Researcher: The target is purine nucleoside phosphorylase from Idiomarina, and the binder is an 81-residue minibinder.

Target sequence: MTLKRILTPDWVLPPGISAAVTTRTVGNLAAHVGDDPAAVILRREQLRRELNLPFHVRWLQQQHTTKVSHVGALSEPCDAVWSDQPSVCAVLTADCLPILMCTRDGDRIAAVHAGWRGLVEGIIKNTVTAMKVKADQLSVWIGPAISQPMFQVGSEVRTAFIRRNINADIYFIPDGEGKWLADLSGLATQQLNNLGISDVTLSNRCTYRESDAWYSWRRAQEPARMASLIWRS

Starting binder: MTAEEELERARQAHERDTAALAEILSWMRDAGEYFRERAASPEGADPEEVRSVFGDLGRDYANILEKWRDVTADYLRKASQ

Computed backbone of the complex, before any changes:
Amino acid sequence: MTLKRILTPDWVLPPGISAAVTTRTVGNLAAHVGDDPAAVILRREQLRRELNLPFHVRWLQQQHTTKVSHVGALSEPCDAVWSDQPSVCAVLTADCLPILMCTRDGDRIAAVHAGWRGLVEGIIKNTVTAMKVKADQLSVWIGPAISQPMFQVGSEVRTAFIRRNINADIYFIPDGEGKWLADLSGLATQQLNNLGISDVTLSNRCTYRESDAWYSWRRAQEPARMASLIWRS
Amino acid sequence: MTAEEELERARQAHERDTAALAEILSWMRDAGEYFRERAASPEGADPEEVRSVFGDLGRDYANILEKWRDVTADYLRKASQ
């Protein structure tokens, strides 16, 4: 793969809706990880110009919550944003799931940051509920994240998921005493399907394994983040 | 690190902070234009959105400006030697 700054999701989108994912070549876009704030501002502005975004991005203060904000009325902290107007929705990740959502008519969009805590506590359901749309009208893309072979978790994580849905157990593989390999994208897909959303596209990219493309906290303690964006012109 | 390398690092830090302040000001102008257009429309501008956007921009500007003062003083000091 040729290393690029920006990748376009292999995802069918309605007219007027665009999506993009940044690679490590763009550099860190997170303001809360100890990087030089001026450098972050300049990278964010270069990204806006490069993508020809219609608006300045309203970057979220993500804290692994289940809180969802409308793009015009952000509530801090939050881990998802949705919009029913011309705008940009964006999330920052380095292993956690970036989830982009769009209605088939392009009227509403969303971006979700889901690590295992937000995922098990219902960030996907909360986002879909906030968008006030029928589930069969949603198309969802799940971006680069840590893959199951690389995502070891403790029994408490597995217990949390299966306590809420016994059928989540198929997304955990034993990996030694008290440890499991968790399939975050599989768990997210299951939750989307249970909400009646069948139009789910997976990037099938691993942030841990593809180190020349993505930042990964689990691989290298990298505090830097890449962005997944969806916008309506 | 040599004195010449220290000067170059100080110059680059000063230039980076200056450029970041300029970008924030440019976005403030664009946001002002955007909200002026919204205020002229039947829907009007949303006061909470205005407050939130300019609040975020003001916070970013203040944070960079605070650092810019120290970095610029350091650069000017080194450049005068």

Where do they meet?

Modeller: The binder lays two helices against a helical stretch of the target, P37 to R48, and loop residues including D36, F55, H56, R58, G72, E76 and Q85. Every structure and binding effect here is computed, not measured.

Researcher: Does binding drop with A20->P and R59->Q?

Modeller: Yes, predicted binding drops sharply, and the start remains the working design. Binder A20 nestles against target A38, I41 and L42, while binder R59 only grazes target E76. The variant has no reliable placement. Proline probably distorts the first helix, though the two substitutions are not separated.

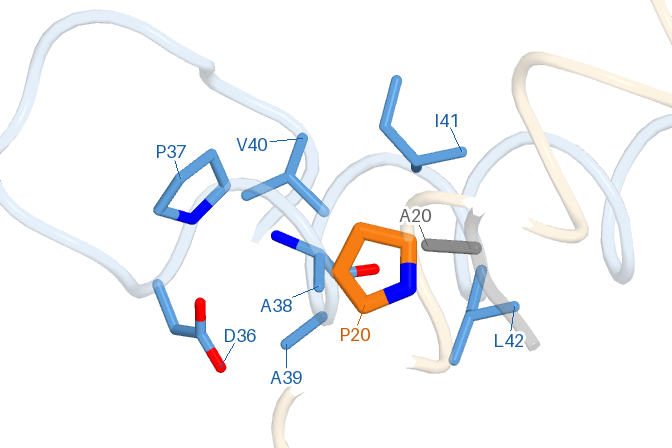
A20->P, overlaid on the earlier pose near target D36 to L42, with the old side chain gray, the new orange and target residues blue. In every panel, a dashed line is a polar contact in that particular model; a bond that most other predictions lack is treated as absent in the text.

Researcher: Is complex formation favoured or disfavoured by D17->F with K67->H?

Modeller: Favoured in the prediction, so this becomes the working design. Binder D17 puts a negative charge near target D36, whereas F17 is neutral and just brushes target A38. On the second helix, H67 gives up lysine's salt bridge to target D36 but rests against D36 and P37. Relief of repulsion is a plausible cause, although either substitution could contribute.

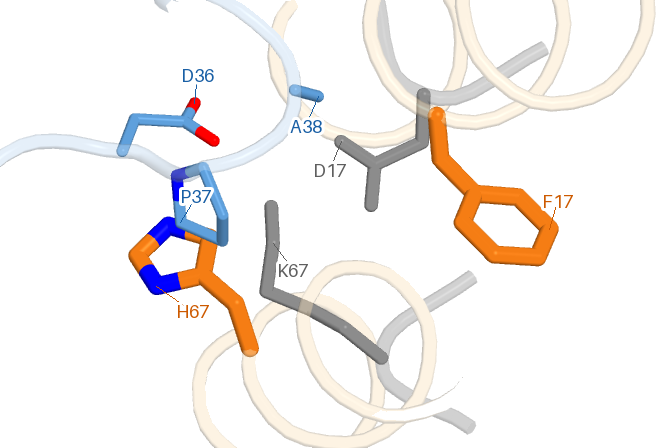
D17->F and K67->H beside target D36, P37 and A38.

Researcher: Does D56->E make a tighter or looser binder?

Modeller: Neither; predicted affinity is about the same, and D56 stays. Both acids form a salt bridge from the second helix to target R58. Glutamate also avoids aspartate's closeness to the like-charged target E76, without evident benefit.

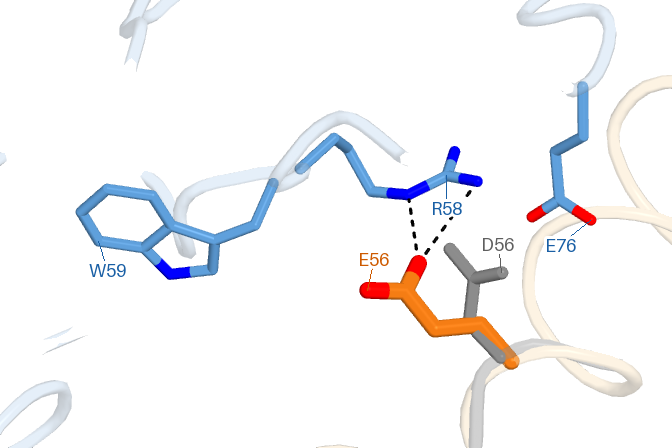
D56->E beside target R58, W59 and E76.

Researcher: Judge N63->S: does binding drop?

Modeller: No, it is predicted to hold steady, and N63 stays. Either small polar side chain lies against target P37, so the shortening seems to matter little.

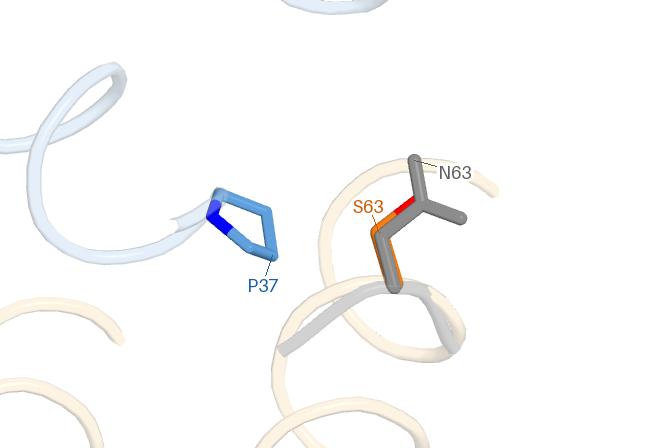
N63->S beside target P37.

Researcher: Do E23->V, D56->E, D60->E and I64->N together favour the complex?

Modeller: They strongly disfavour it in the prediction and are set aside. In the working design, binder E23 touches target E45 and pairs with target R49, while binder D56 pairs with target R58. Binder D60 meets target I41, and binder I64 covers target P37 and A38. No dependable arrangement emerges for the variant. D56->E is tolerated alone, which points toward the other substitutions or the combination.

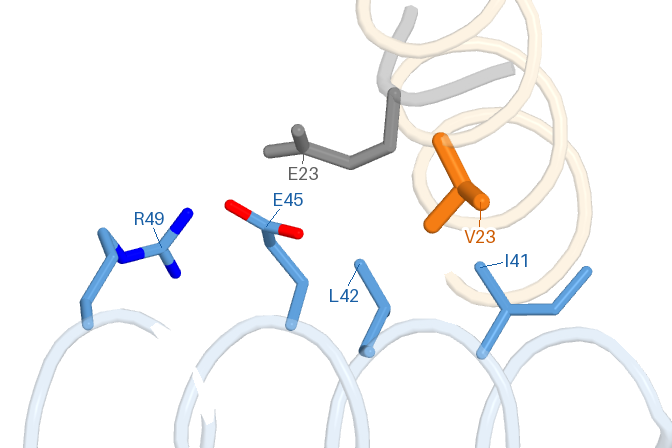
E23->V, overlaid on the earlier pose near target I41, L42, E45 and R49.

Researcher: Is the I64->Q design tighter or looser?

Modeller: Far looser, as modelled, so I64 stays. A longer, polar side chain replaces the hydrocarbon against target P37 and A38, and the binder cannot be placed with confidence. Glutamine may fit this spot poorly, but there are no new contacts to show why.

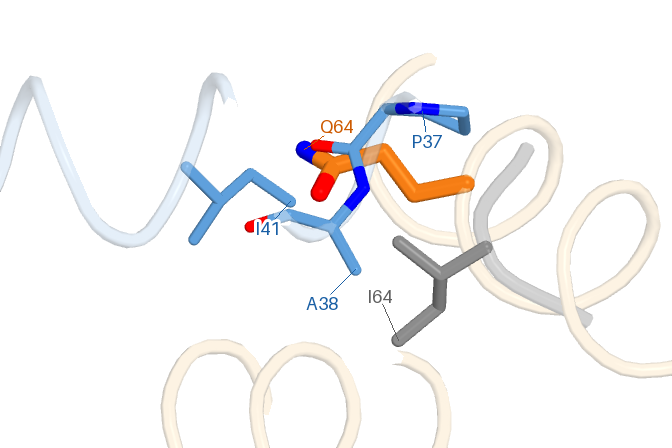
I64->Q, overlaid on the earlier pose near target P37, A38 and I41.

Researcher: Does binding fall with F17->A?

Modeller: No, predicted binding climbs, and A17 joins the working design. Both residues merely skim target A38, so the local contact does not explain the gain. Elsewhere, binder Y34 meets target F55, binder E49 hydrogen-bonds to target Q85, and binder S52 gains a backbone hydrogen bond with target R58. Binder R16, D60 and N63 lose contact with target A39, I41 and P37, respectively. Removing the ring may let the helices settle differently.

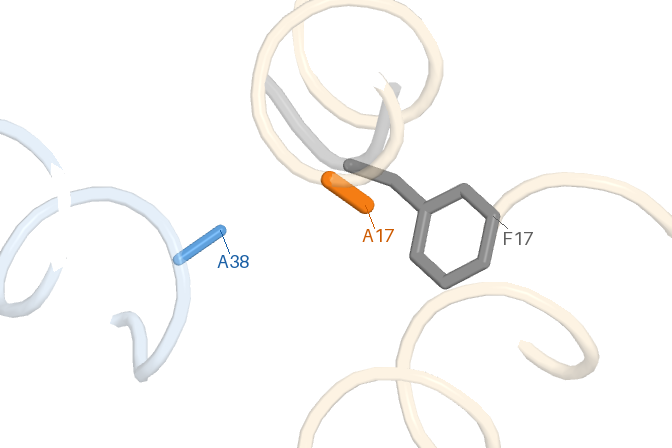
F17->A beside target A38.

Researcher: Is the complex favoured or disfavoured by R16->K with R59->K?

Modeller: Heavily disfavoured, by prediction, so both arginines stay. Binder R16 forms a salt bridge with target D36 and leans on target L42, while binder R59 now pairs with target E76. The lysines keep the charges but yield no trustworthy complex. Arginine's reach and broad hydrogen-bonding group may matter at one or both positions.

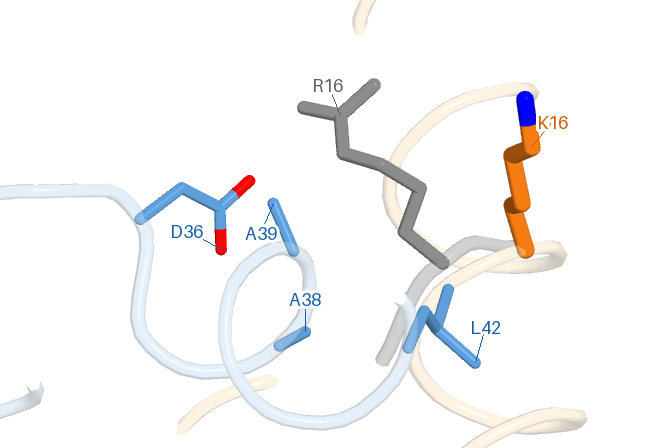
R16->K, overlaid on the earlier pose near target D36, A38, A39 and L42.

Researcher: Tighter or looser with A17->V and D56->N?

Modeller: Much looser in the prediction, and neither is kept. Valine adds a branched side chain, less suited to helices, beside target A38. Asparagine removes the charge that pairs with target R58. Either could be costly, and the variant's placement is too uncertain to say which.

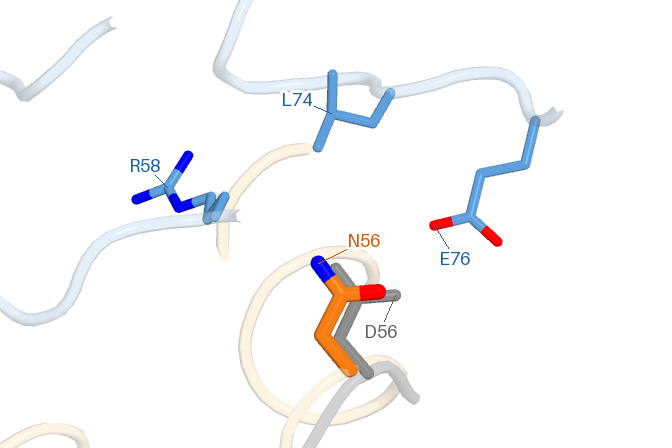
D56->N beside target R58, L74 and E76.

Researcher: Judge A19->L with E49->H: does binding drop?

Modeller: Yes, computed binding drops, and the working design stands. Binder L19 touches target L42, as alanine does. Binder H49 keeps the hydrogen bond to target Q85 but trades target G72 for F55. Binder W27 shifts from target I41 toward R48 and F55. Binder S52 gains a hydrogen bond to the backbone of target A73, but S52 and V53 each lose a contact with target R58. Those losses may outweigh the gains.

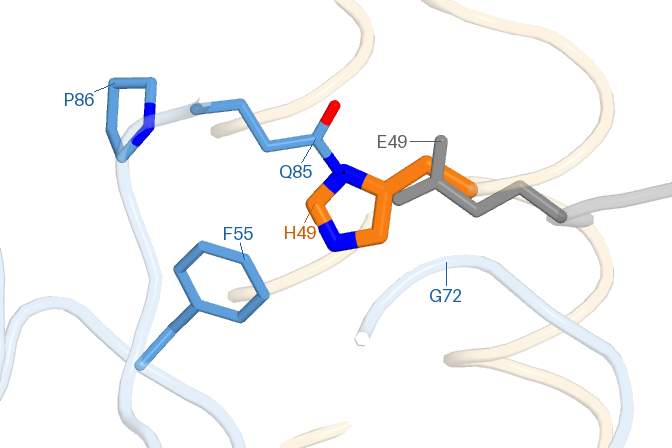
E49->H beside target F55, G72, Q85 and P86.

Researcher: Do R16->Y, E48->P, E49->K and I64->V favour or disfavour the complex?

Modeller: They are predicted to disfavour it greatly, and none is retained. Tyrosine cannot form the salt bridge to target D36, proline enters the second helix near target G72, lysine reverses the charge beside target Q85, and valine offers less bulk to target P37 and I41. With no credible bound structure and several changes at once, the cause stays open.

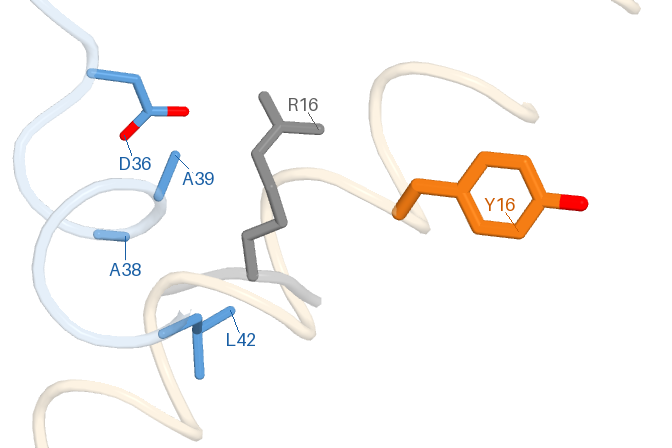
R16->Y, overlaid on the earlier pose near target D36, A38, A39 and L42.

Researcher: Is a design with W27->S and E49->W tighter or looser?

Modeller: Far looser, as computed, so it is set aside. Binder W27 spans target I41, E45 and H56 and hydrogen-bonds to E45, a surface serine is too small to cover. Tryptophan at binder position 49 might also crowd target G72 and Q85. Both are inferences, since the variant finds no clear position.

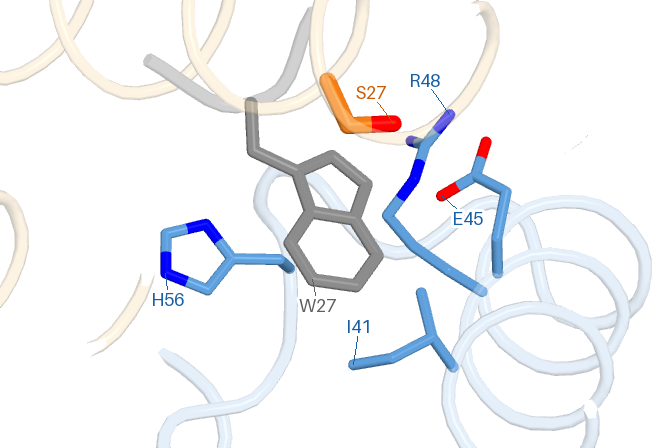
W27->S, overlaid on the earlier pose near target I41, E45, R48 and H56.

Researcher: Does binding drop with D30->P?

Modeller: Yes, predicted binding falls steeply, and D30 stays. Binder D30 hardly reaches target F55, and proline makes no lasting contact. However, binder W27 exchanges target I41 for R48, and binder S52 loses its backbone hydrogen bond with target R58. Proline probably disturbs the first helix a turn away from the tryptophan.

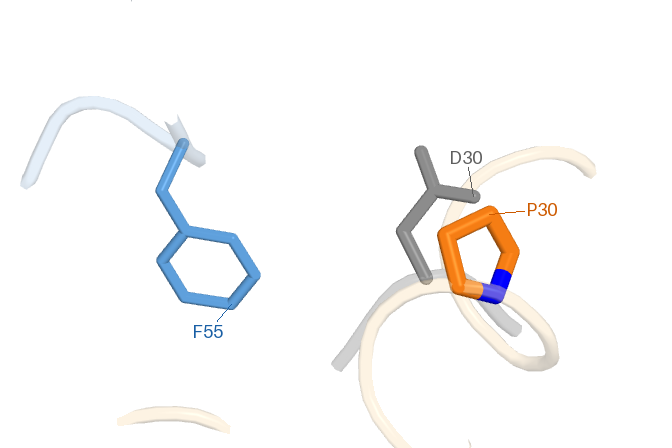
D30->P beside target F55.

Researcher: Is complex formation favoured by E23->V, Y34->D, A45->V and D56->E?

Modeller: Favoured, the prediction says, and all four enter the working design. Binder V23 removes a negative charge beside target E45 and lies against both E45 and I41. Binder D34 has only a faint contact with target F55, where tyrosine sits snugly. Binder loop position 45 makes no steady contact either way, and E56 preserves the salt bridge to target R58. Valine 23 offers the clearest chemical rationale, but its effect is not isolated.

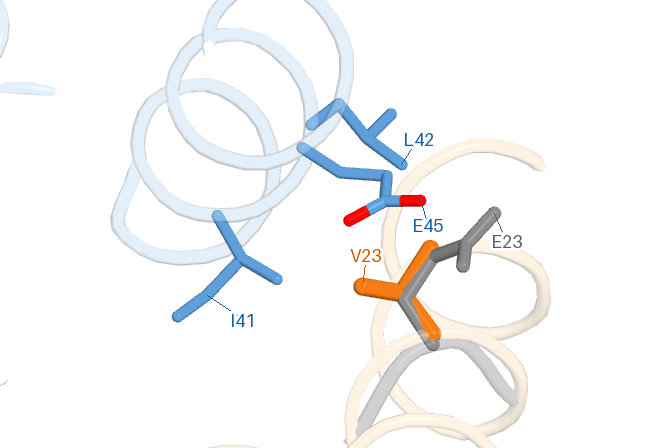
E23->V beside target I41, L42 and E45.

Researcher: Tighter or looser with R38->K?

Modeller: Neither; expected affinity roughly matches the working design, which keeps R38. Both positive side chains only brush target Q85 from the first helix, so there seems little to gain or lose.

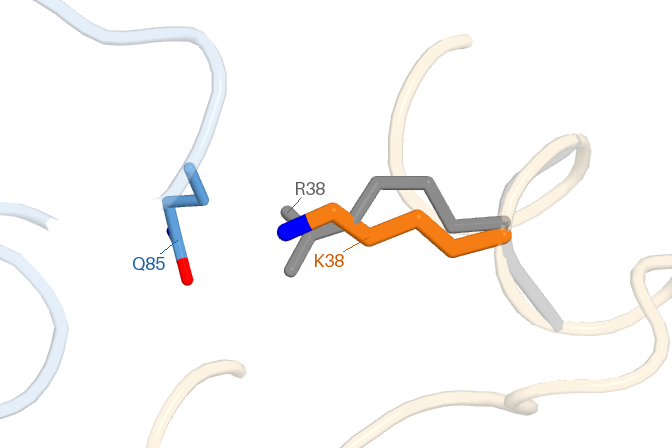
R38->K beside target Q85.

Researcher: Judge R16->H, A20->I, E49->H and L57->Q: does binding drop?

Modeller: Yes, modelled binding drops a long way, and none is carried forward. Histidine 16 probably loses the salt bridge to target D36, and isoleucine may crowd alanine's place against target A38 and I41. Histidine 49 alters the partner of target G72 and Q85, while glutamine replaces a hydrophobic contact with target H56. The variant has no convincing placement, and the effects cannot be separated.

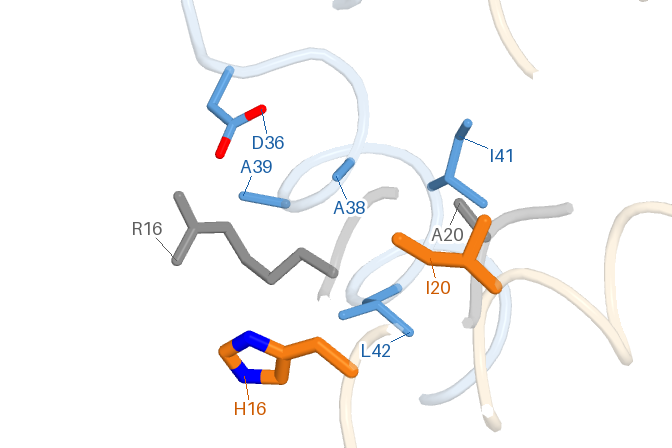
A20->I and R16->H, overlaid on the earlier pose near target D36, A38, A39, I41 and L42.

Researcher: Is the complex favoured or disfavoured by I64->N alone?

Modeller: Neither; predicted formation is about the same, and I64 stays. Asparagine keeps the contact with target P37 and trades the one with I41 for a hydrogen bond to the backbone of target A38. Elsewhere, binder D30 meets target F55, binder E56 nears the like-charged target E76, and binder E49 loses its bond to target Q85. Polarity alone therefore cannot explain the glutamine result. The shorter amide may fit better, although the surrounding binder sequence also differs.

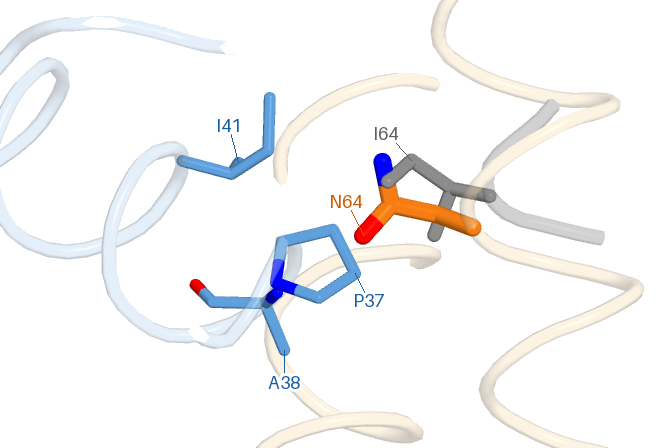
I64->N beside target P37, A38 and I41.

Researcher: Which design is best overall?

Modeller: The one carrying D17->A, E23->V, Y34->D, A45->V, D56->E and K67->H. It is predicted to bind far better than the start, with a confidently modelled interface.

Its sequence: MTAEEELERARQAHERATAALAVILSWMRDAGEDFRERAASPEGVDPEEVRSVFGELGRDYANILEHWRDVTADYLRKASQ

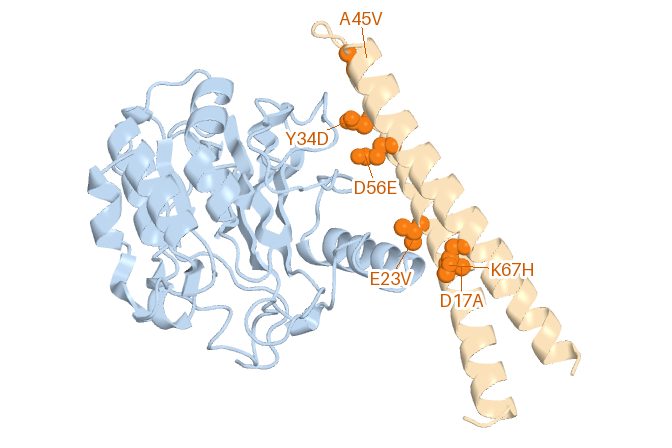
The whole final complex, with the target pale blue, the binder pale orange and side chains that differ from the start as orange spheres.

Researcher: What does this target want from a binder?

Modeller: The predictions favour compact nonpolar residues, binder A19, A20, V23 and I24, over target A38, I41 and L42, with the large ring of binder W27 reaching across to target H56. Binder V53 and L57 add packing against target R58 and H56. Charges are matched around this patch: binder R16 with target D36, an acid at binder 56 with target R58, and binder R59 with target E76. Binder E49, S52 and H67 hydrogen-bond to target Q85, R58 and D36, respectively. Alanine is preferred to phenylalanine at binder 17, and binder 64 accepts isoleucine or asparagine.

They argue against helix prolines and glutamine at binder 64. Less certainly, because those substitutions come in groups, they also argue against acids facing target D36 or E45, shrinking binder W27, and replacing the salt-bridging arginines.